# A nanobody against an actinomycete TetR-type protein

This site posed a problem of mixed chemistry: nonpolar side chains on its helices lay among acidic and basic ones, so a binder had to cover greasy surface without stranding charges away from water. The target was an HTH tetR-type domain-containing protein from Actinomycetes. All structures and outcomes here were computed predictions, with no affinity measurements behind them.

Target sequence: MVDRAVKNPYPVRMARPRSFDEKQVLNAVRDQFWDAGYAATSLEDLMRVSGLGKGSLYAAFGDKRQLFLRALRSYTDDSHGHLREALAEAPRALDALRMLLEAPIDDSTGADARRGCLMANSTCELGNADPEVLDHAHRTYETSTALIGDCVARAQREGDLPAGADPIALARALLAAQQGLVFMSRTGLDAATLTATARSLAAQLLPDHSGD

Starting nanobody: EVQLVESGGGVVQPGRSLRLSCAASGFTLSYYQMHWVRQAPGKGLEWIGNIQFGGSTNYNPSLKSLVTISRDDSTNTLYLQMNSLRAEDTAIYYCARERRFLFGGPSPDSENLSWGKGTLVTVSS

The predicted pose of the binder on its target:
Amino acid sequence: MVDRAVKNPYPVRMARPRSFDEKQVLNAVRDQFWDAGYAATSLEDLMRVSGLGKGSLYAAFGDKRQLFLRALRSYTDDSHGHLREALAEAPRALDALRMLLEAPIDDSTGADARRGCLMANSTCELGNADPEVLDHAHRTYETSTALIGDCVARAQREGDLPAGADPIALARALLAAQQGLVFMSRTGLDAATLTATARSLAAQLLPDHSGD
Amino acid sequence: EVQLVESGGGVVQPGRSLRLSCAASGFTLSYYQMHWVRQAPGKGLEWIGNIQFGGSTNYNPSLKSLVTISRDDSTNTLYLQMNSLRAEDTAIYYCARERRFLFGGPSPDSENLSWGKGTLVTVSS
Repeated sequence: MVDRAVKNPYPVRMARPRSFDEKQVLNAVRDQFWDAGYAATSLEDLMRVSGLGKGSLYAAFGDKRQLFLRALRSYTDDSHGHLREALAEAPRALDALRMLLEAPIDDSTGADARRGCLMANSTCELGNADPEVLDHAHRTYETSTALIGDCVARAQREGDLPAGADPIALARALLAAQQGLVFMSRTGLDAATLTATARSLAAQLLPDHSGD
Repeated sequence: EVQLVESGGGVVQPGRSLRLSCAASGFTLSYYQMHWVRQAPGKGLEWIGNIQFGGSTNYNPSLKSLVTISRDDSTNTLYLQMNSLRAEDTAIYYCARERRFLFGGPSPDSENLSWGKGTLVTVSS
């Protein structure tokens, strides 16, 4: 059975020991780094959002940098899990590829819209200074490209995309477009403009297969 | 604007069946994982189940023999069928849209759901 606990709004929890749940701590810390960035996040911020004292944080996770890297890896692991699931569940692969571009726009107009992508934000802030962040970014986008490329290949087998097109090249184009839309949403660009942009990108990259 | 409007609640006798509706607007229902959740008086929120964007359903194991989740994509409407209702099924029932997390969305925990206002179901003899 696929583990649905990450997507379940009410995780089933037995009576917890007085110690902490590492995943819930990582989620709280991730959100702090996502909102404020690495440099602007203090130890006091991390203690506040995690509910842990300094000793407990350091014992479990190491210093601020190690905690950030753990939170970043947790973010990208969760993101890839959701991406894999979304691409696999589509009745037709072309629909999943179009959703990849269009669905983020629905979430881009609320308070969370200005968060962007934690992996992309971290690459901009830390990629020149921290080789481990840069390496993780590279591997994250390689994994995303592979997942999207498998979906493109499925769309080709389903007859919705030309069989001769390079699935990896198209996957990279789709990933770049999706990340660009997420970045543009950080600027407060209105929902109508983002929607029109997403639909234009889908029309250009995923042309309608019908009509010949 | 994302909106979720639940309907079909009311007072119902034990043993009866009830179908709840959740009319969605401002988004394409079939692009999202959708959830049904309930809150009994004085209790915490209880997850009933979901329908994934591909149509697969998952249920709370304690409820799965009693409930069915479906959707109608042509009317953009989510449904919850409940059978053999009991007094403990008295609750406010909510539909919720899971925010899509594709590298730049909100986290997948419960605070990242978009919620309807709920519809009250009272099972009383």

Numbering is sequential along each chain, not by an antibody scheme. Every replacement was made in the binder, starting from the running best.

## Round 1: Arg99Lys + Gly104Lys

Arg99Lys + Gly104Lys scored below the start and was dropped. In CDR3, Arg99 had formed a salt bridge with target Asp112, and the Gly104 backbone had hydrogen-bonded to target Tyr75. The variant could not be placed reliably; perhaps lysine lacked room where glycine had sat.

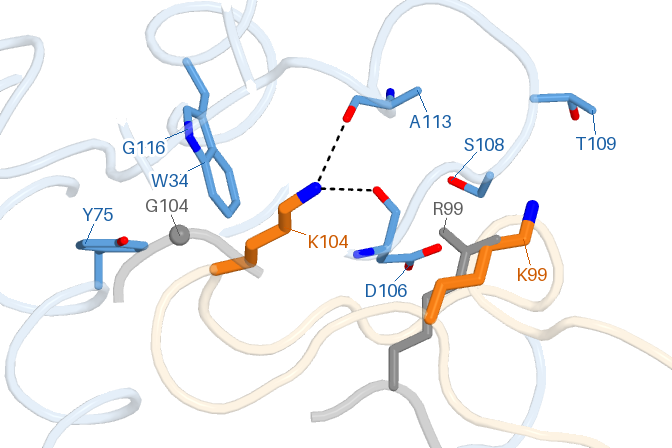
Gly104Lys and Arg99Lys with target Trp34, Tyr75 and Asp106, showing old side chains in gray, new ones in orange and target residues in blue. Throughout, dashed lines are the polar contacts of just the one model drawn; a bond that most other predictions lack is treated as absent in the text.

## Round 2: Gln33Glu + Asn112Ser

Gln33Glu + Asn112Ser gave a predicted gain and became the running best. Gln33 in CDR1 had grazed target Arg4 and Glu85, whereas glutamate made no lasting contact, nor did either residue at CDR3 position 112. Binder Arg99 stopped resting against target Asp107. These contacts did not explain the gain.

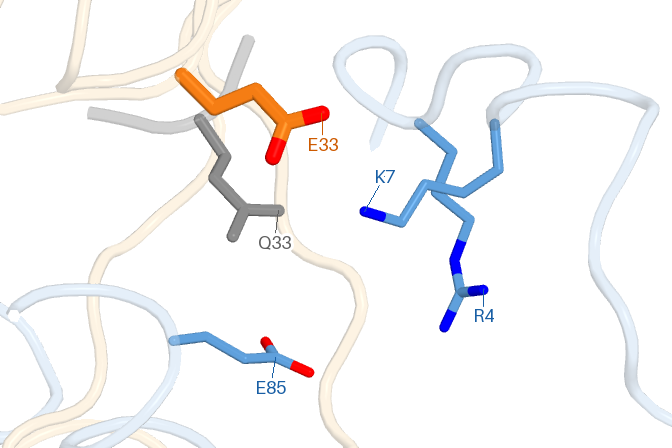
Gln33Glu with target Arg4, Lys7 and Glu85.

## Round 3: Gly105Pro + Leu113Asp

Gly105Pro + Leu113Asp was predicted to weaken binding greatly and was discarded. In CDR3, Gly105 had brushed target Trp34 and Arg115, among others, and Leu113 target Asp3. No dependable complex emerged. Proline may have restricted the loop, or the added charge may have been unwelcome.

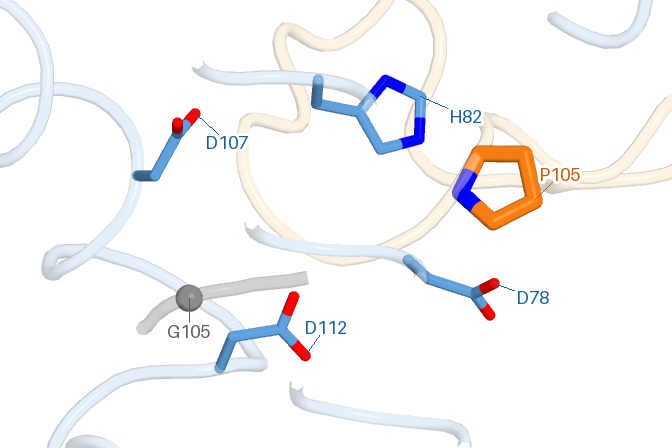
Gly105Pro laid onto the earlier pose, with target Asp78, His82, Asp107 and Asp112.

## Round 4: Arg99Lys + Ser110Asp

Arg99Lys + Ser110Asp brought a large predicted gain and was carried forward. In CDR3, Lys99 gave up the salt bridge to target Asp112 and only skimmed target Asp107, while position 110 remained without steady contact. Elsewhere, binder Leu102 gained target Pro104, binder Glu111 met target Arg4, and binder Ser107 exchanged a hydrogen bond to target Arg30 for one to Arg115. The loop may have settled better overall. This also cast suspicion on Gly104Lys in round 1.

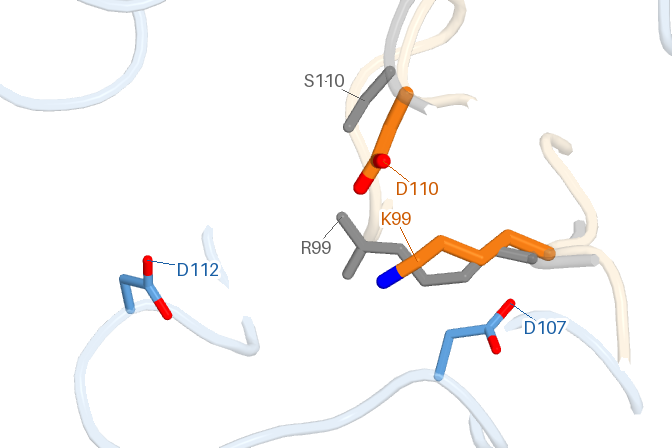
Arg99Lys and Ser110Asp with target Asp107 and Asp112.

## Round 5: Tyr31Phe + Ser107Tyr

Tyr31Phe + Ser107Tyr scored far below the running best and was dropped. Phe31 in CDR1 still lay against target Met99 and Glu102 and added Arg98, but lacked the hydroxyl that had bonded to Glu102. In CDR3, Tyr107 lost serine's hydrogen bonds to target Asp31 and Arg115, and neighboring Pro108 left target Trp34 and Tyr75. Lost polar bonds and added bulk were both plausible causes.

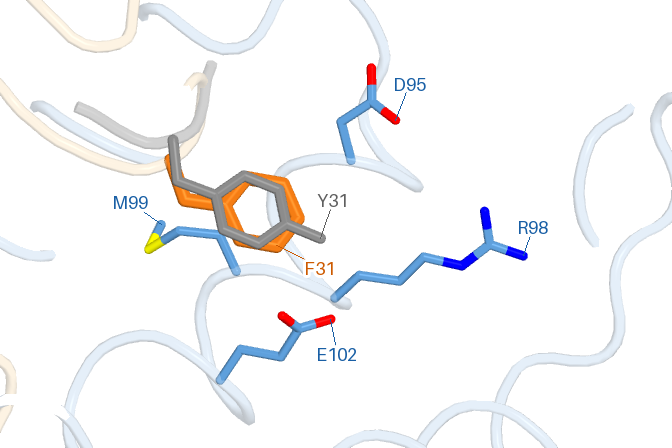
Tyr31Phe with target Arg98, Met99 and Glu102.

## Round 6: Phe53Met + Phe101Tyr

Phe53Met + Phe101Tyr left predicted binding about level, so the running best stood. Met53 in CDR2 retained the ring's contacts with target Glu89, Ala90, Asp95 and Met99, though not Ala96. Tyr101 in CDR3 leaned on target His82 as phenylalanine had. Similar side chains apparently sufficed, although binder Leu102 lost target Met99.

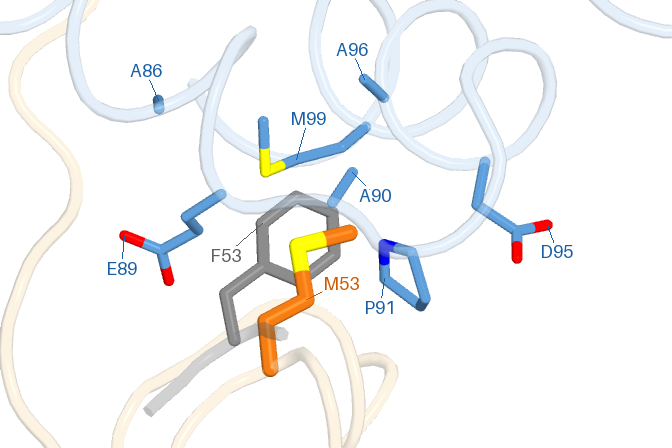
Phe53Met with target Glu89, Ala90, Ala96 and Met99.

## Round 7: Asn58Tyr + Glu98Asp

Asn58Tyr + Glu98Asp was expected to reduce affinity sharply and was not kept. Asn58 in CDR2 had no stable target partner, but Glu98 in CDR3 had formed a salt bridge with target Lys7. The shorter aspartate might not have reached, although the variant's uncertain placement left this open.

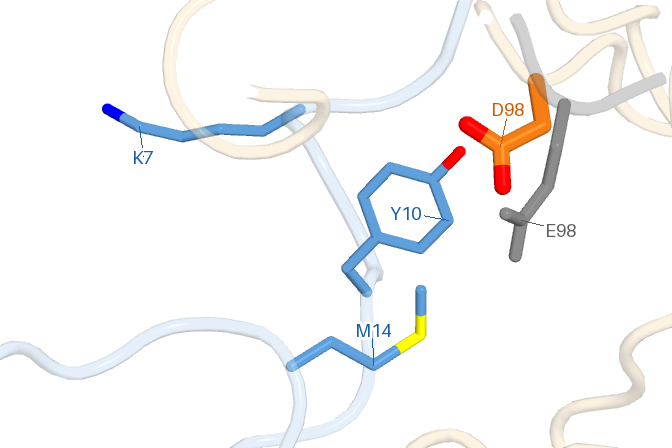
Glu98Asp with target Lys7, Tyr10 and Met14.

## Round 8: Phe53Asn + Asp109Asn

Phe53Asn + Asp109Asn produced a large predicted loss and was discarded. Of the patch that binder Phe53 had covered, asparagine kept only target Glu89, probably being too small and polar to substitute as methionine had. In CDR3, neutral Asn109 still touched target Asn27 but lost the hydrogen bond to it and the salt bridge to target Arg30.

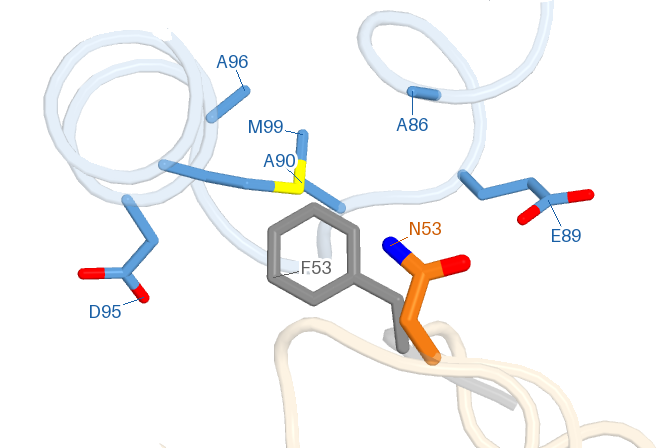
Phe53Asn with target Glu89, Ala90, Ala96 and Met99.

## Round 9: Phe103Asp + Asp109Tyr

Phe103Asp + Asp109Tyr was predicted to diminish binding severely and was dropped. Phe103 in CDR3 had nestled among target Thr76, Ser79, His80, Cys117 and Thr140, its backbone bonded to target Gln179. The new geometry was unreliable, but burying a carboxylate there would probably be costly, and binder Tyr109 could not form a salt bridge with target Arg30.

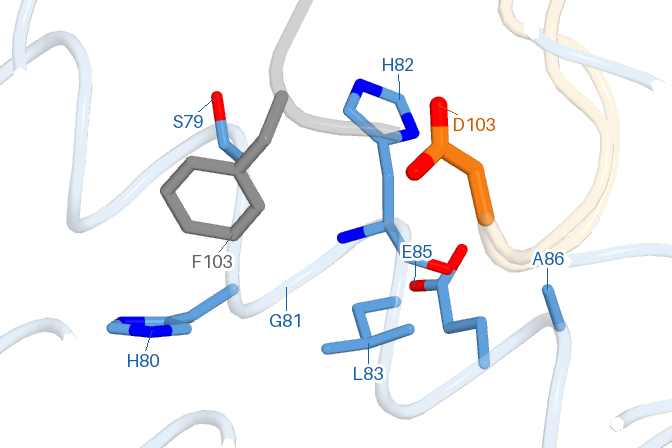
Phe103Asp laid onto the earlier pose, with target Ser79, His80 and Leu83.

## Round 10: Pro108Ser + Leu113Asp

Pro108Ser + Leu113Asp scored far below the running best, which stayed. Binder Pro108 had rested on target Trp34, Tyr75 and Asp78, with a backbone hydrogen bond to His82. Binder Leu113 by now lay against target Val2 and Lys7. No convincing pose resulted. Leu113Asp had also featured in round 3's predicted loss, but never alone.

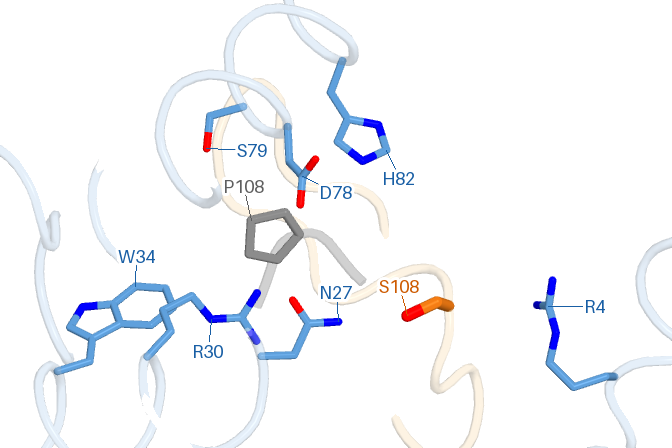
Pro108Ser laid onto the earlier pose, with target Trp34, Asp78 and His82.

## Round 11: Phe27Leu + Phe101Trp

Phe27Leu + Phe101Trp was expected to reduce affinity greatly and was set aside. Phe27 in CDR1 had contacted target Asp106, and binder Phe101 target His82. With no trustworthy complex, either the missing ring at 27 or the enlarged one at 101 could have been responsible.

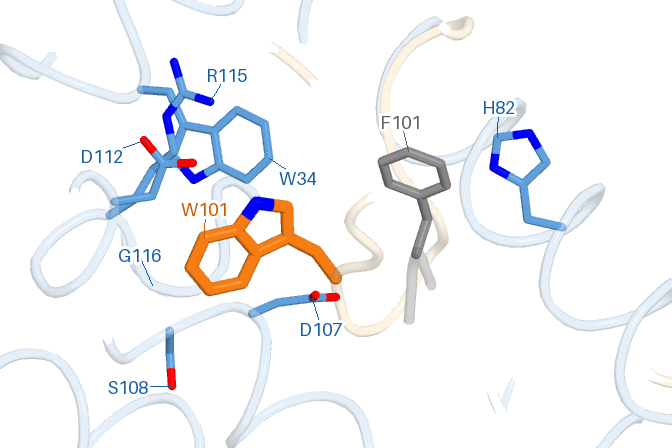
Phe101Trp with target Trp34, His82 and Asp107.

## Round 12: Phe27Trp + Tyr32Trp

Phe27Trp + Tyr32Trp, both in CDR1, led to a large predicted loss and was not retained. Trp27 preserved contact with target Asp106. Trp32 lay against target Ala103, Asp106 and Asp107 but lacked tyrosine's hydrogen bonds to Asp106 and the Ala103 backbone. Binder Phe103 also lost target Thr76. Extra ring surface apparently could not compensate.

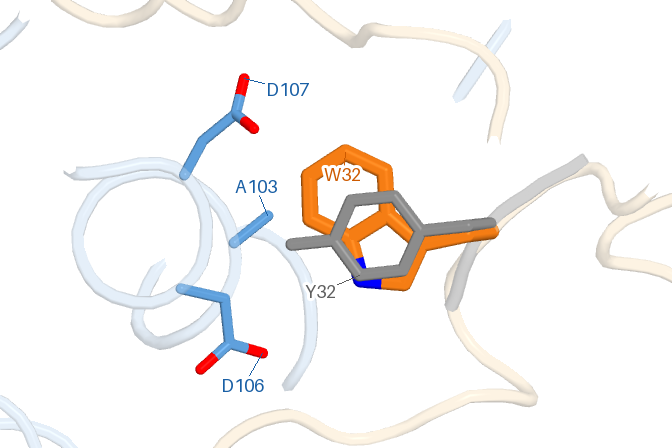
Tyr32Trp with target Ala103, Asp106 and Asp107.

## Round 13: Phe53Tyr + Leu102Asp

Phe53Tyr + Leu102Asp was predicted to weaken binding sharply and was dropped. Leu102 in CDR3 had sat against target Leu83, Met99 and Pro104, nonpolar surroundings ill suited to a charge. That seemed the likelier cause, but the pose was doubtful, and the hydroxyl added to binder Phe53 might also have disturbed its fit around target Ala96.

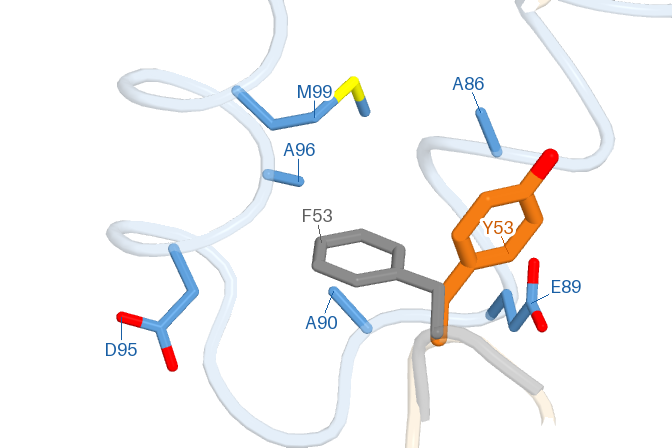
Phe53Tyr laid onto the earlier pose, with target Glu89, Ala96 and Met99.

## Round 14: Tyr31Thr + Gly54Ala

Tyr31Thr + Gly54Ala scored far below the running best and was discarded. Binder Tyr31 had covered target Met99 and bonded to Glu102, while Gly54 in CDR2 had grazed target Glu89 and Pro91. The variant found no credible placement. Threonine may have been too short, or alanine's methyl may have crowded CDR2.

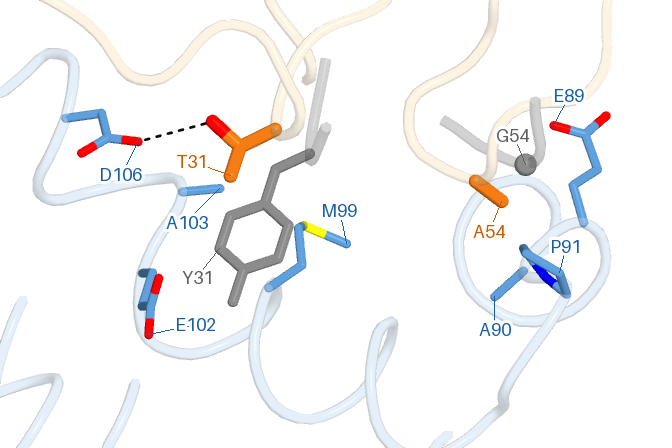
Tyr31Thr and Gly54Ala with target Glu89, Pro91, Met99 and Glu102.

## Round 15: His35Leu + Phe101Ser

His35Leu + Phe101Ser was predicted to diminish binding greatly and was not kept. In CDR1, Leu35 lost histidine's faint contact with target Lys7. The nanobody adopted a different pose, with its Ser101 hydrogen-bonded to target Asp107 instead of touching target His82. A phenyl-sized ring at 101 may have helped hold the earlier arrangement.

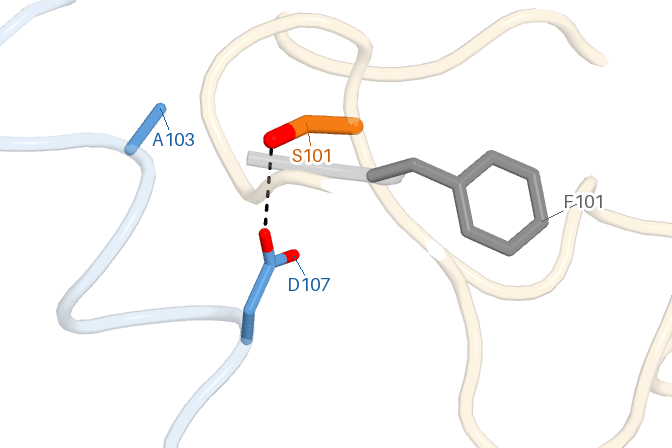
Phe101Ser with target Ala103 and Asp107, the old binder laid onto the new pose.

## Round 16: Gln52Lys + Pro106Ile

Gln52Lys + Pro106Ile was expected to enhance affinity and became the running best. Lys52 in CDR2, like glutamine, only brushed target Glu89, though their opposite charges may have helped. In CDR3, Ile106 settled against target Asp107, which proline had merely skimmed, and binder Phe103 gained target Tyr75. Either replacement could have contributed.

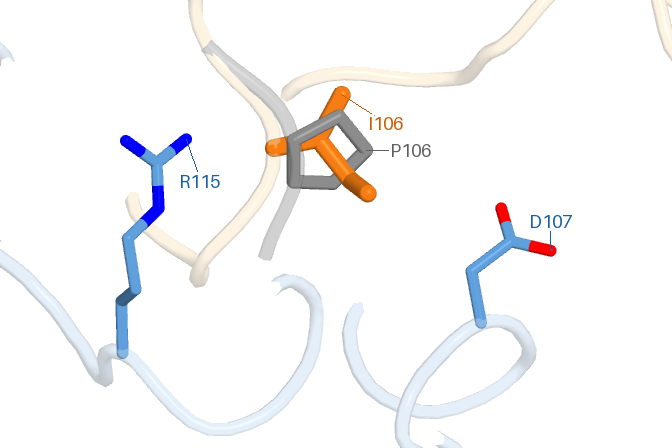
Pro106Ile with target Asp107 and Arg115.

## The overall best

The best design carried Gln33Glu + Gln52Lys + Arg99Lys + Pro106Ile + Ser110Asp + Asn112Ser. It scored far above the start, and its interface was predicted with confidence.

Final sequence: EVQLVESGGGVVQPGRSLRLSCAASGFTLSYYEMHWVRQAPGKGLEWIGNIKFGGSTNYNPSLKSLVTISRDDSTNTLYLQMNSLRAEDTAIYYCAREKRFLFGGISPDDESLSWGKGTLVTVSS

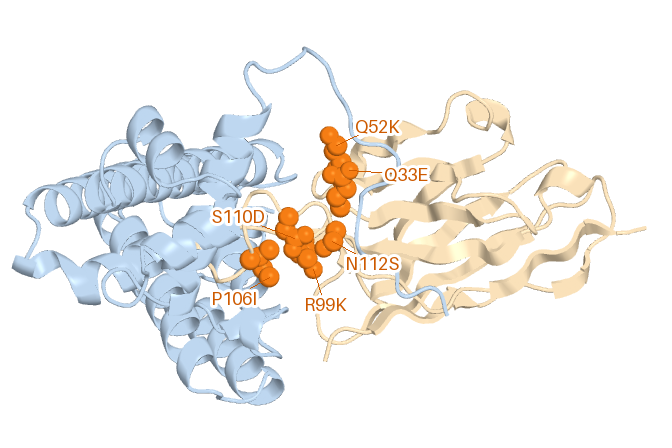
The final complex, with the target pale blue, the binder pale orange and side chains that differ from the start as orange spheres.

## What this target wanted from a binder

The predictions favored a nonpolar core in CDR3: Leu102 against target Leu83 and Met99, Phe103 beside target Tyr75 and His80, Pro108 on target Trp34, and phenylalanine or tyrosine at 101 against target His82. In CDR2, position 53 suited a sizeable hydrophobic residue, phenylalanine or methionine.

Around that core, they favored well-matched polar groups: binder Tyr31 and Tyr32 beside target Glu102 and Asp106, a small hydroxyl at binder 107, and salt bridges from binder Asp109 to target Arg30 and from binder Arg97, never varied, to target Asp107.

Predicted gains came at positions bordering the core. The changes to avoid, on the evidence of paired replacements only, were acids at binder 102, 103 or 113, small polar residues at 53, 101 or 108, tryptophan at 32 or 101, a shorter acid at 98, loss of the hydroxyls or Asp109's charge, and larger residues in place of glycines 54, 104 and 105.